Engineer: The target is a SWIM-type domain-containing protein from Thermoprotei, possibly just one domain of it: MAVQALKDLRALAWRVVRDSKKLGEAPEGCESLVEAVRLLRASFPSKRDSWFYRAVLRCLVGVRRAGASHWLVPGLPELGDAYPRYNVWVREGRYACDCFFRAWGRRRRKEICTHIAAVMLHRRQRKIGEYG

The starting design is a 90-residue minibinder: NEDDWSEEELLEFFEALLEEMREEKREAVENGDAEGLRELYRFFKSEYEWYMEEFGGKYSLSPSFKEFKRILERIKNALEEALEELEEAQ

Where does it sit?

Analyst: On a largely basic surface, where the target's helices present R10, W14, R18, Y53 and R54, and its loops add R48 and the stretch from E78 to G80. The binder meets it with an N-terminal loop and two helices. All structures and binding effects here are computed predictions, not laboratory measurements.

Engineer: Take N1S/E20A/E47A. The binder's N1, in the loop, has no lasting contact. E20, in helix 1, lies against the target's R48 and S50, hydrogen-bonds to the W51 backbone and pairs with R54. E47, in helix 2, pairs with the target's R10. Does this improve or worsen predicted binding?

Analyst: It worsens it greatly, and the model cannot place the binder reliably. Alanine cannot form either salt bridge, a plausible cause, though this design does not separate the three mutations.

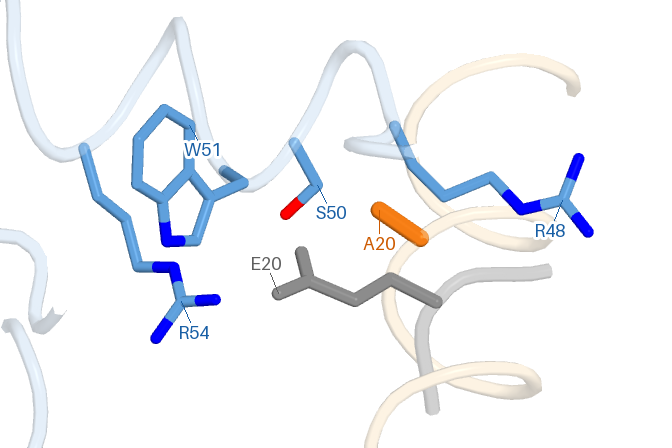
E20A near the target's R48, S50, W51 and R54, with the old side chain gray, the new one orange and target residues blue. Here and below, any dashes link polar atoms that lie close in one sampled model; a bond that most other predictions lack is treated as absent in the text.

Engineer: Back on the starting design, E24 in helix 1 makes no consistent contact. Which direction does predicted affinity move with E24D?

Analyst: Sharply downward, again without a dependable pose. Aspartate keeps the charge and is only one carbon shorter, so the contacts offer no explanation.

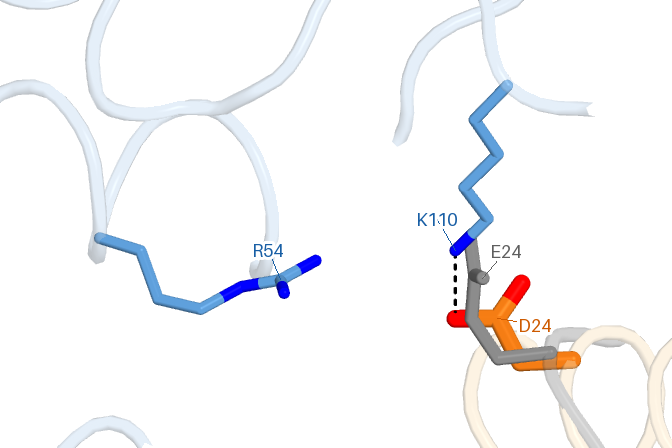
E24D with the target's R54 and K110.

Engineer: The binder's W5, in the loop, rests on the target's A11 and W14, while A16, in helix 1, only grazes W14 and D49. Does W5F/A16D give better predicted affinity than the starting design?

Analyst: Yes, better affinity, and both mutations carry forward. F5 lies against the target's W14, R15 and R18, and the binder's D3 now reaches R15. D16 touches the target's R48 and hydrogen-bonds to the S50 side chain and the backbone of D49 and S50. Those bonds may outweigh the nearby negative charge of D49, but either mutation could account for the gain.

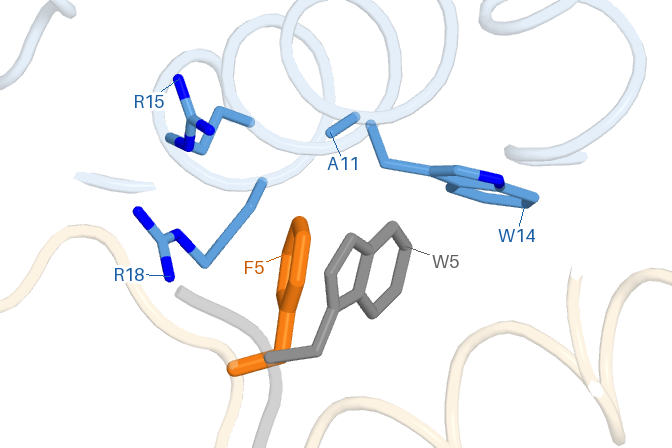
W5F with the target's A11, W14, R15 and R18.

Engineer: The binder's F13, in helix 1, touches the target's W14 and R18, and E24 touches nothing consistently. E47 pairs with the target's R10 and hydrogen-bonds to W14 and Y53. Should F13Y/E24I/E47M be avoided?

Analyst: Yes, predicted binding drops steeply and no convincing complex emerges. Methionine cannot replace E47's charged, polar interactions, which may be the reason, although the other mutations could contribute.

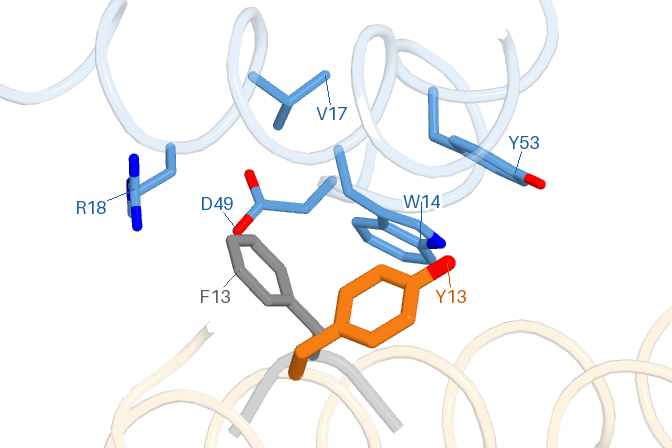
F13Y with the target's W14, V17, R18, D49 and Y53.

Engineer: The binder's E24 still has no regular partner. Can you tell me whether E24Q improves or worsens modelled binding?

Analyst: It improves it, so Q24 joins the best design so far. Glutamine keeps the length and removes the charge, yet it finds no partner either, and the binder's E35 loses touch with the target's A103. The contacts leave this gain unexplained.

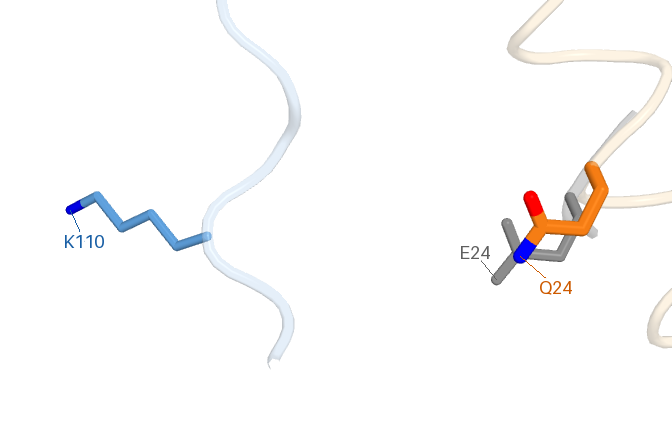
E24Q with the target's K110.

Engineer: In helix 2, the binder's F43 lies against the target's R54 and L79, and W50 covers K7, R10, A11 and W14. Which way does predicted affinity move with F43Y/W50F?

Analyst: Downward, so neither is kept. Y43 retains both neighbors, whereas F50 reaches only the target's K7 and R10. The smaller ring at 50 is the likelier cause, though this pair cannot establish that.

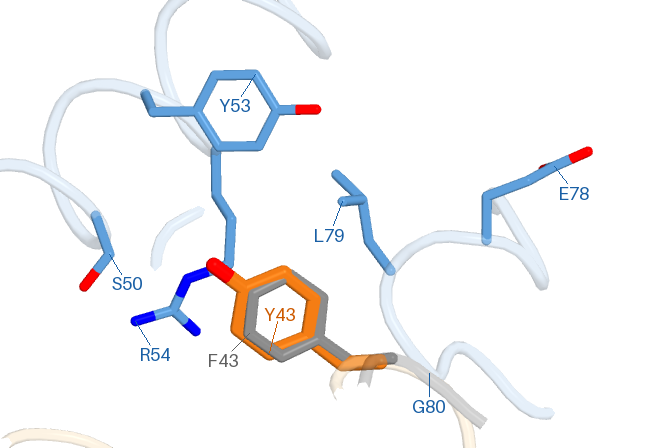
F43Y with the target's S50, Y53, R54, E78, L79 and G80.

Engineer: With the binder's W50 spanning that same patch, does W50F alone give better predicted affinity than the best design so far?

Analyst: No, poorer affinity. F50 holds the target's K7, R10 and A11 but loses W14, and new hydrogen bonds elsewhere do not compensate. In this design, tryptophan's larger ring probably helps by bridging to W14.

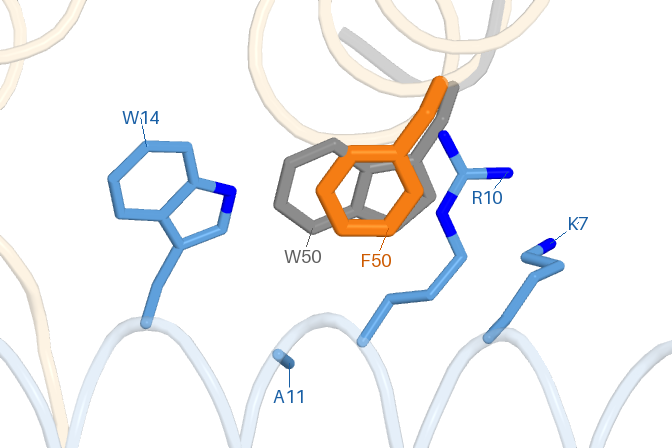
W50F with the target's K7, R10, A11 and W14.

Engineer: The binder's F13 now rests on the target's W14. Should F13H be avoided?

Analyst: Yes, computed binding drops, so F13 stays. H13 still touches W14, but the binder's F5 loses the target's R18. A more polar side chain may be a poorer match for W14's hydrophobic ring.

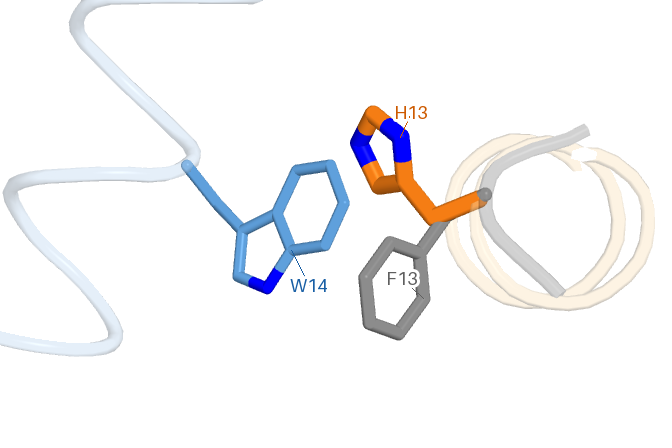
F13H with the target's W14.

Engineer: Neither the binder's E2, in the loop, nor its F14, in helix 1, stays in touch with the target. Does E2L/F14M improve or worsen predicted binding?

Analyst: It improves it, and both carry forward. L2 settles against the target's A11 and W14, while the binder's N1 hydrogen-bonds to R15 through the backbone and its D4 forms a salt bridge with R15. Leucine plausibly anchors the loop on a nonpolar patch. M14 makes no contact, but an indirect contribution remains possible.

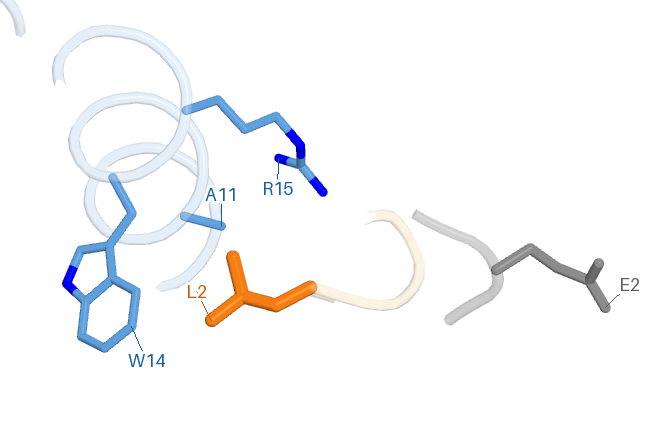
E2L with the target's A11, W14 and R15.

Engineer: The binder's L10, in helix 1, touches the target's W14, and F43 still sits against R54 and L79. Which direction does predicted affinity take with L10A/F43Y?

Analyst: It stays about where it was, and the best design so far stands. A10 no longer reaches the target's W14, nor does the binder's L2, while Y43 keeps phenylalanine's partners. Both mutations may be tolerated, or their effects may cancel.

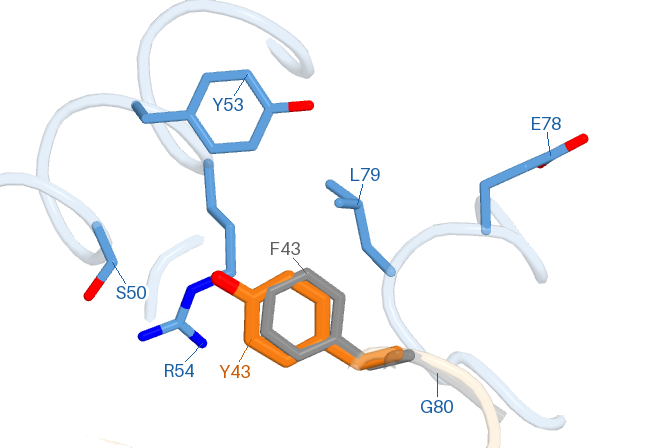
F43Y with the target's S50, Y53, R54, E78, L79 and G80.

Engineer: Here the binder's Q24 just brushes the target's R54, and W50 lies on R10 and W14. Does Q24D/W50F give better predicted affinity than the best design so far?

Analyst: No, poorer affinity. D24 has no lasting contact, F50 retains only the target's R10, and the binder's L2 also leaves W14. Thinner coverage of W14 could be responsible, but the two mutations are not separated.

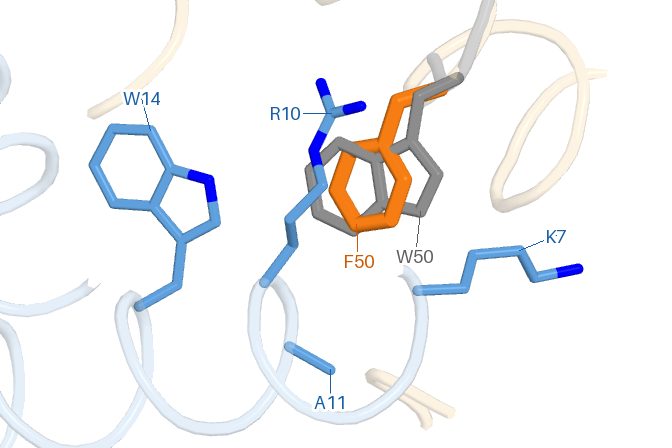
W50F with the target's K7, R10, A11 and W14.

Engineer: The binder's L10 touches the target's W14, F13 touches W14, V17 and D49, and F43 touches R54 and L79. Should L10A/F13M/F43Y be avoided?

Analyst: No, it boosts predicted binding, and all three carry forward. A10 gives up its contact, M13 keeps only the target's W14, and Y43 keeps R54 and L79. The binder's D16 gains contact with the target's S50, and its S46 hydrogen-bonds to the E78 backbone. Because L10A/F43Y was neutral on the same background, F13M makes the difference in this combination. Methionine is nonpolar but flexible, which may let the helices seat better.

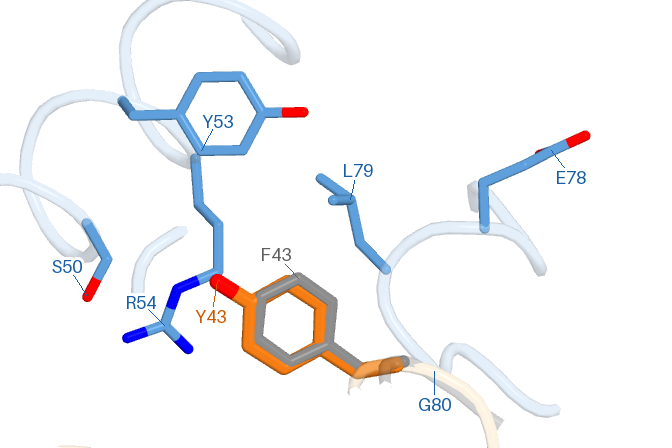
F43Y with the target's S50, Y53, R54, E78, L79 and G80.

Engineer: The binder's E20 pairs with the target's R48 and R54, and E27, also in helix 1, sits near the like-charged E111. E47 pairs with the target's R10 and hydrogen-bonds to Y53. Does E20S/E27S/E47R improve or worsen predicted binding?

Analyst: It worsens it greatly, leaving no trustworthy pose, so it is dropped. Serine cannot replace E20's salt bridges, and arginine at 47 would face the target's positive R10. Those changes probably overwhelm any relief of repulsion at 27.

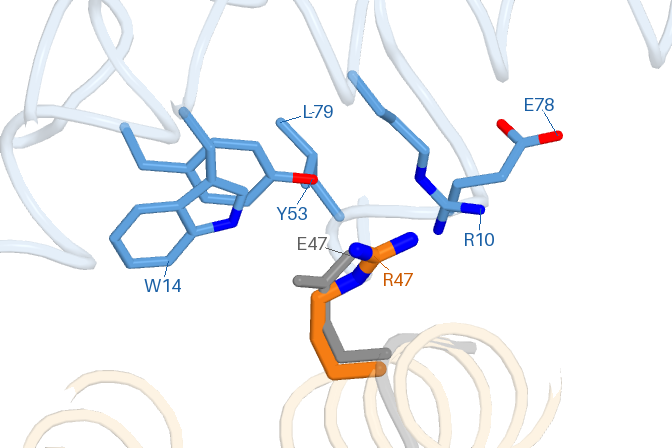
E47R with the target's R10, W14, Y53, E78 and L79.

Engineer: Along helix 2, the binder's E39 touches the target's G80, E47 engages R10 and Y53, and W50 covers R10, A11 and W14. Where does predicted affinity go with E39S/E47V/W50V?

Analyst: Far downward, so none is kept. The binder adopts a different pose, with both valines against the target's F101 and S39 making a backbone hydrogen bond with Y83. Removing an acid and a large ring together likely leaves too little to hold helix 2 over the target's R10.

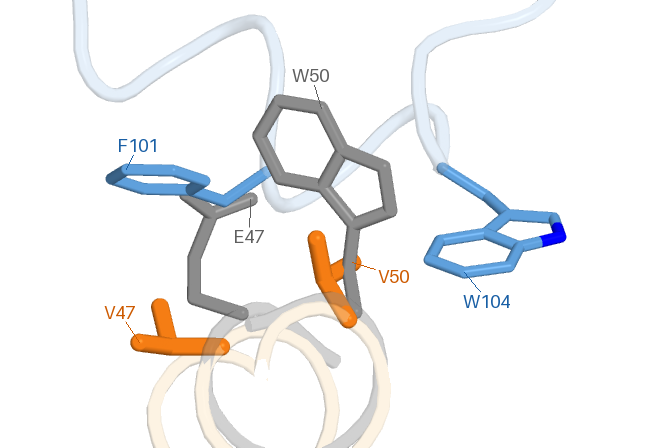
W50V and E47V with the target's F101 and W104.

Engineer: In the best design so far, Q24 has no regular partner and W50 covers the target's R10, A11 and W14. Does Q24D/W50F give better predicted affinity on this background?

Analyst: No, about equal affinity, so it is not adopted. D24 stays unpaired, F50 keeps the target's R10 and A11 but loses W14, and the binder's D16 loses its hydrogen bond to the D49 backbone. This pair was unfavorable earlier, so its cost appears to depend on the surrounding sequence. The contacts do not show why.

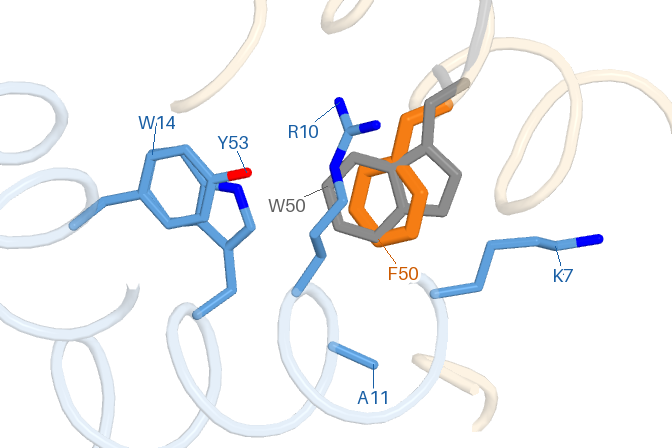
W50F with the target's K7, R10, A11, W14 and Y53.

Engineer: The binder's N1 makes a backbone hydrogen bond with the target's R15, and Q24 and W50 sit as before. Should N1S/Q24D/W50F be avoided?

Analyst: Not necessarily; it is predicted to be neutral, and the best design so far stands. S1 keeps the bond, D24 stays unpaired and F50 again misses the target's W14. The binder's L2 and Y51 now touch W14, and its E19 pairs with R48, perhaps offsetting the loss.

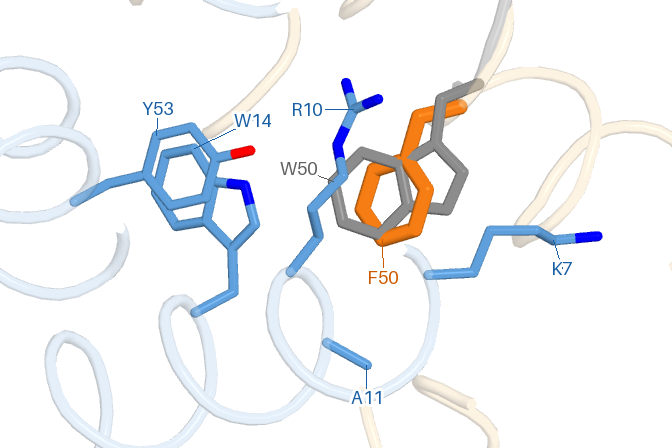
W50F with the target's K7, R10, A11, W14 and Y53.

Engineer: With the binder's N1 making that same bond to the target's R15, does N1S alone improve or worsen predicted binding?

Analyst: Neither; it looks neutral, and N1 stays. Serine preserves the bond, as expected for a backbone interaction. This suggests that the glutamate replacements drove the predicted loss with N1S/E20A/E47A, although the background differs.

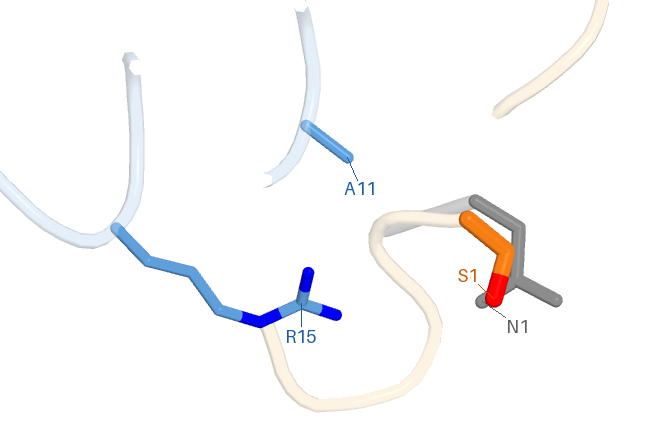
N1S with the target's A11 and R15.

Engineer: Which design comes out best overall?

Analyst: The one carrying E2L/W5F/L10A/F13M/F14M/A16D/E24Q/F43Y. It is predicted to bind far better than the starting design, with a confidently modelled interface.

Its sequence is: NLDDFSEEEALEMMEDLLEEMREQKREAVENGDAEGLRELYRYFKSEYEWYMEEFGGKYSLSPSFKEFKRILERIKNALEEALEELEEAQ

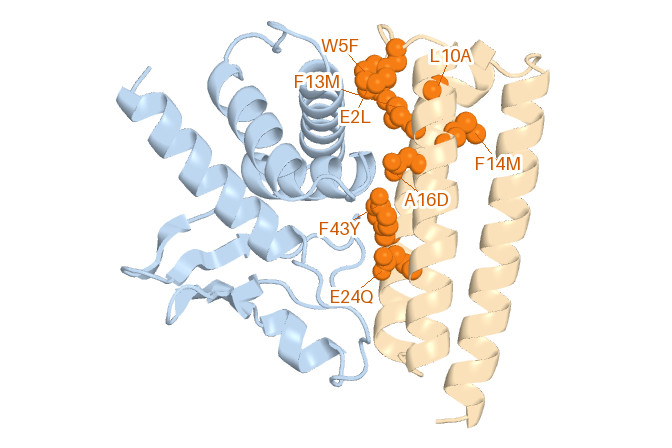
The whole final complex, with the target pale blue, the binder pale orange and side chains that differ from the start as orange spheres.

Engineer: What does this target want from a binder?

Analyst: The predictions favor acids facing its arginines: the binder's E47 at R10, E20 and E23 at R48 (with E20 also reaching R54), and D4 and E9 around R15 and R18. Every design that replaces E47 fares far worse, though always alongside other mutations. The binder's D16 adds hydrogen bonds at the target's D49 and S50.

They also favor nonpolar side chains around the target's A11 and W14, supplied by the binder's L2, F5, M13 and W50, and an aromatic residue at binder position 43 against the target's R54 and L79. Glutamine is preferred over glutamate at binder position 24, for reasons the contacts do not reveal.

They argue against stripping or reversing the binder's charges at 20 and 47, and against histidine at 13. Tryptophan is the safer choice at 50, since designs with phenylalanine there are at best neutral.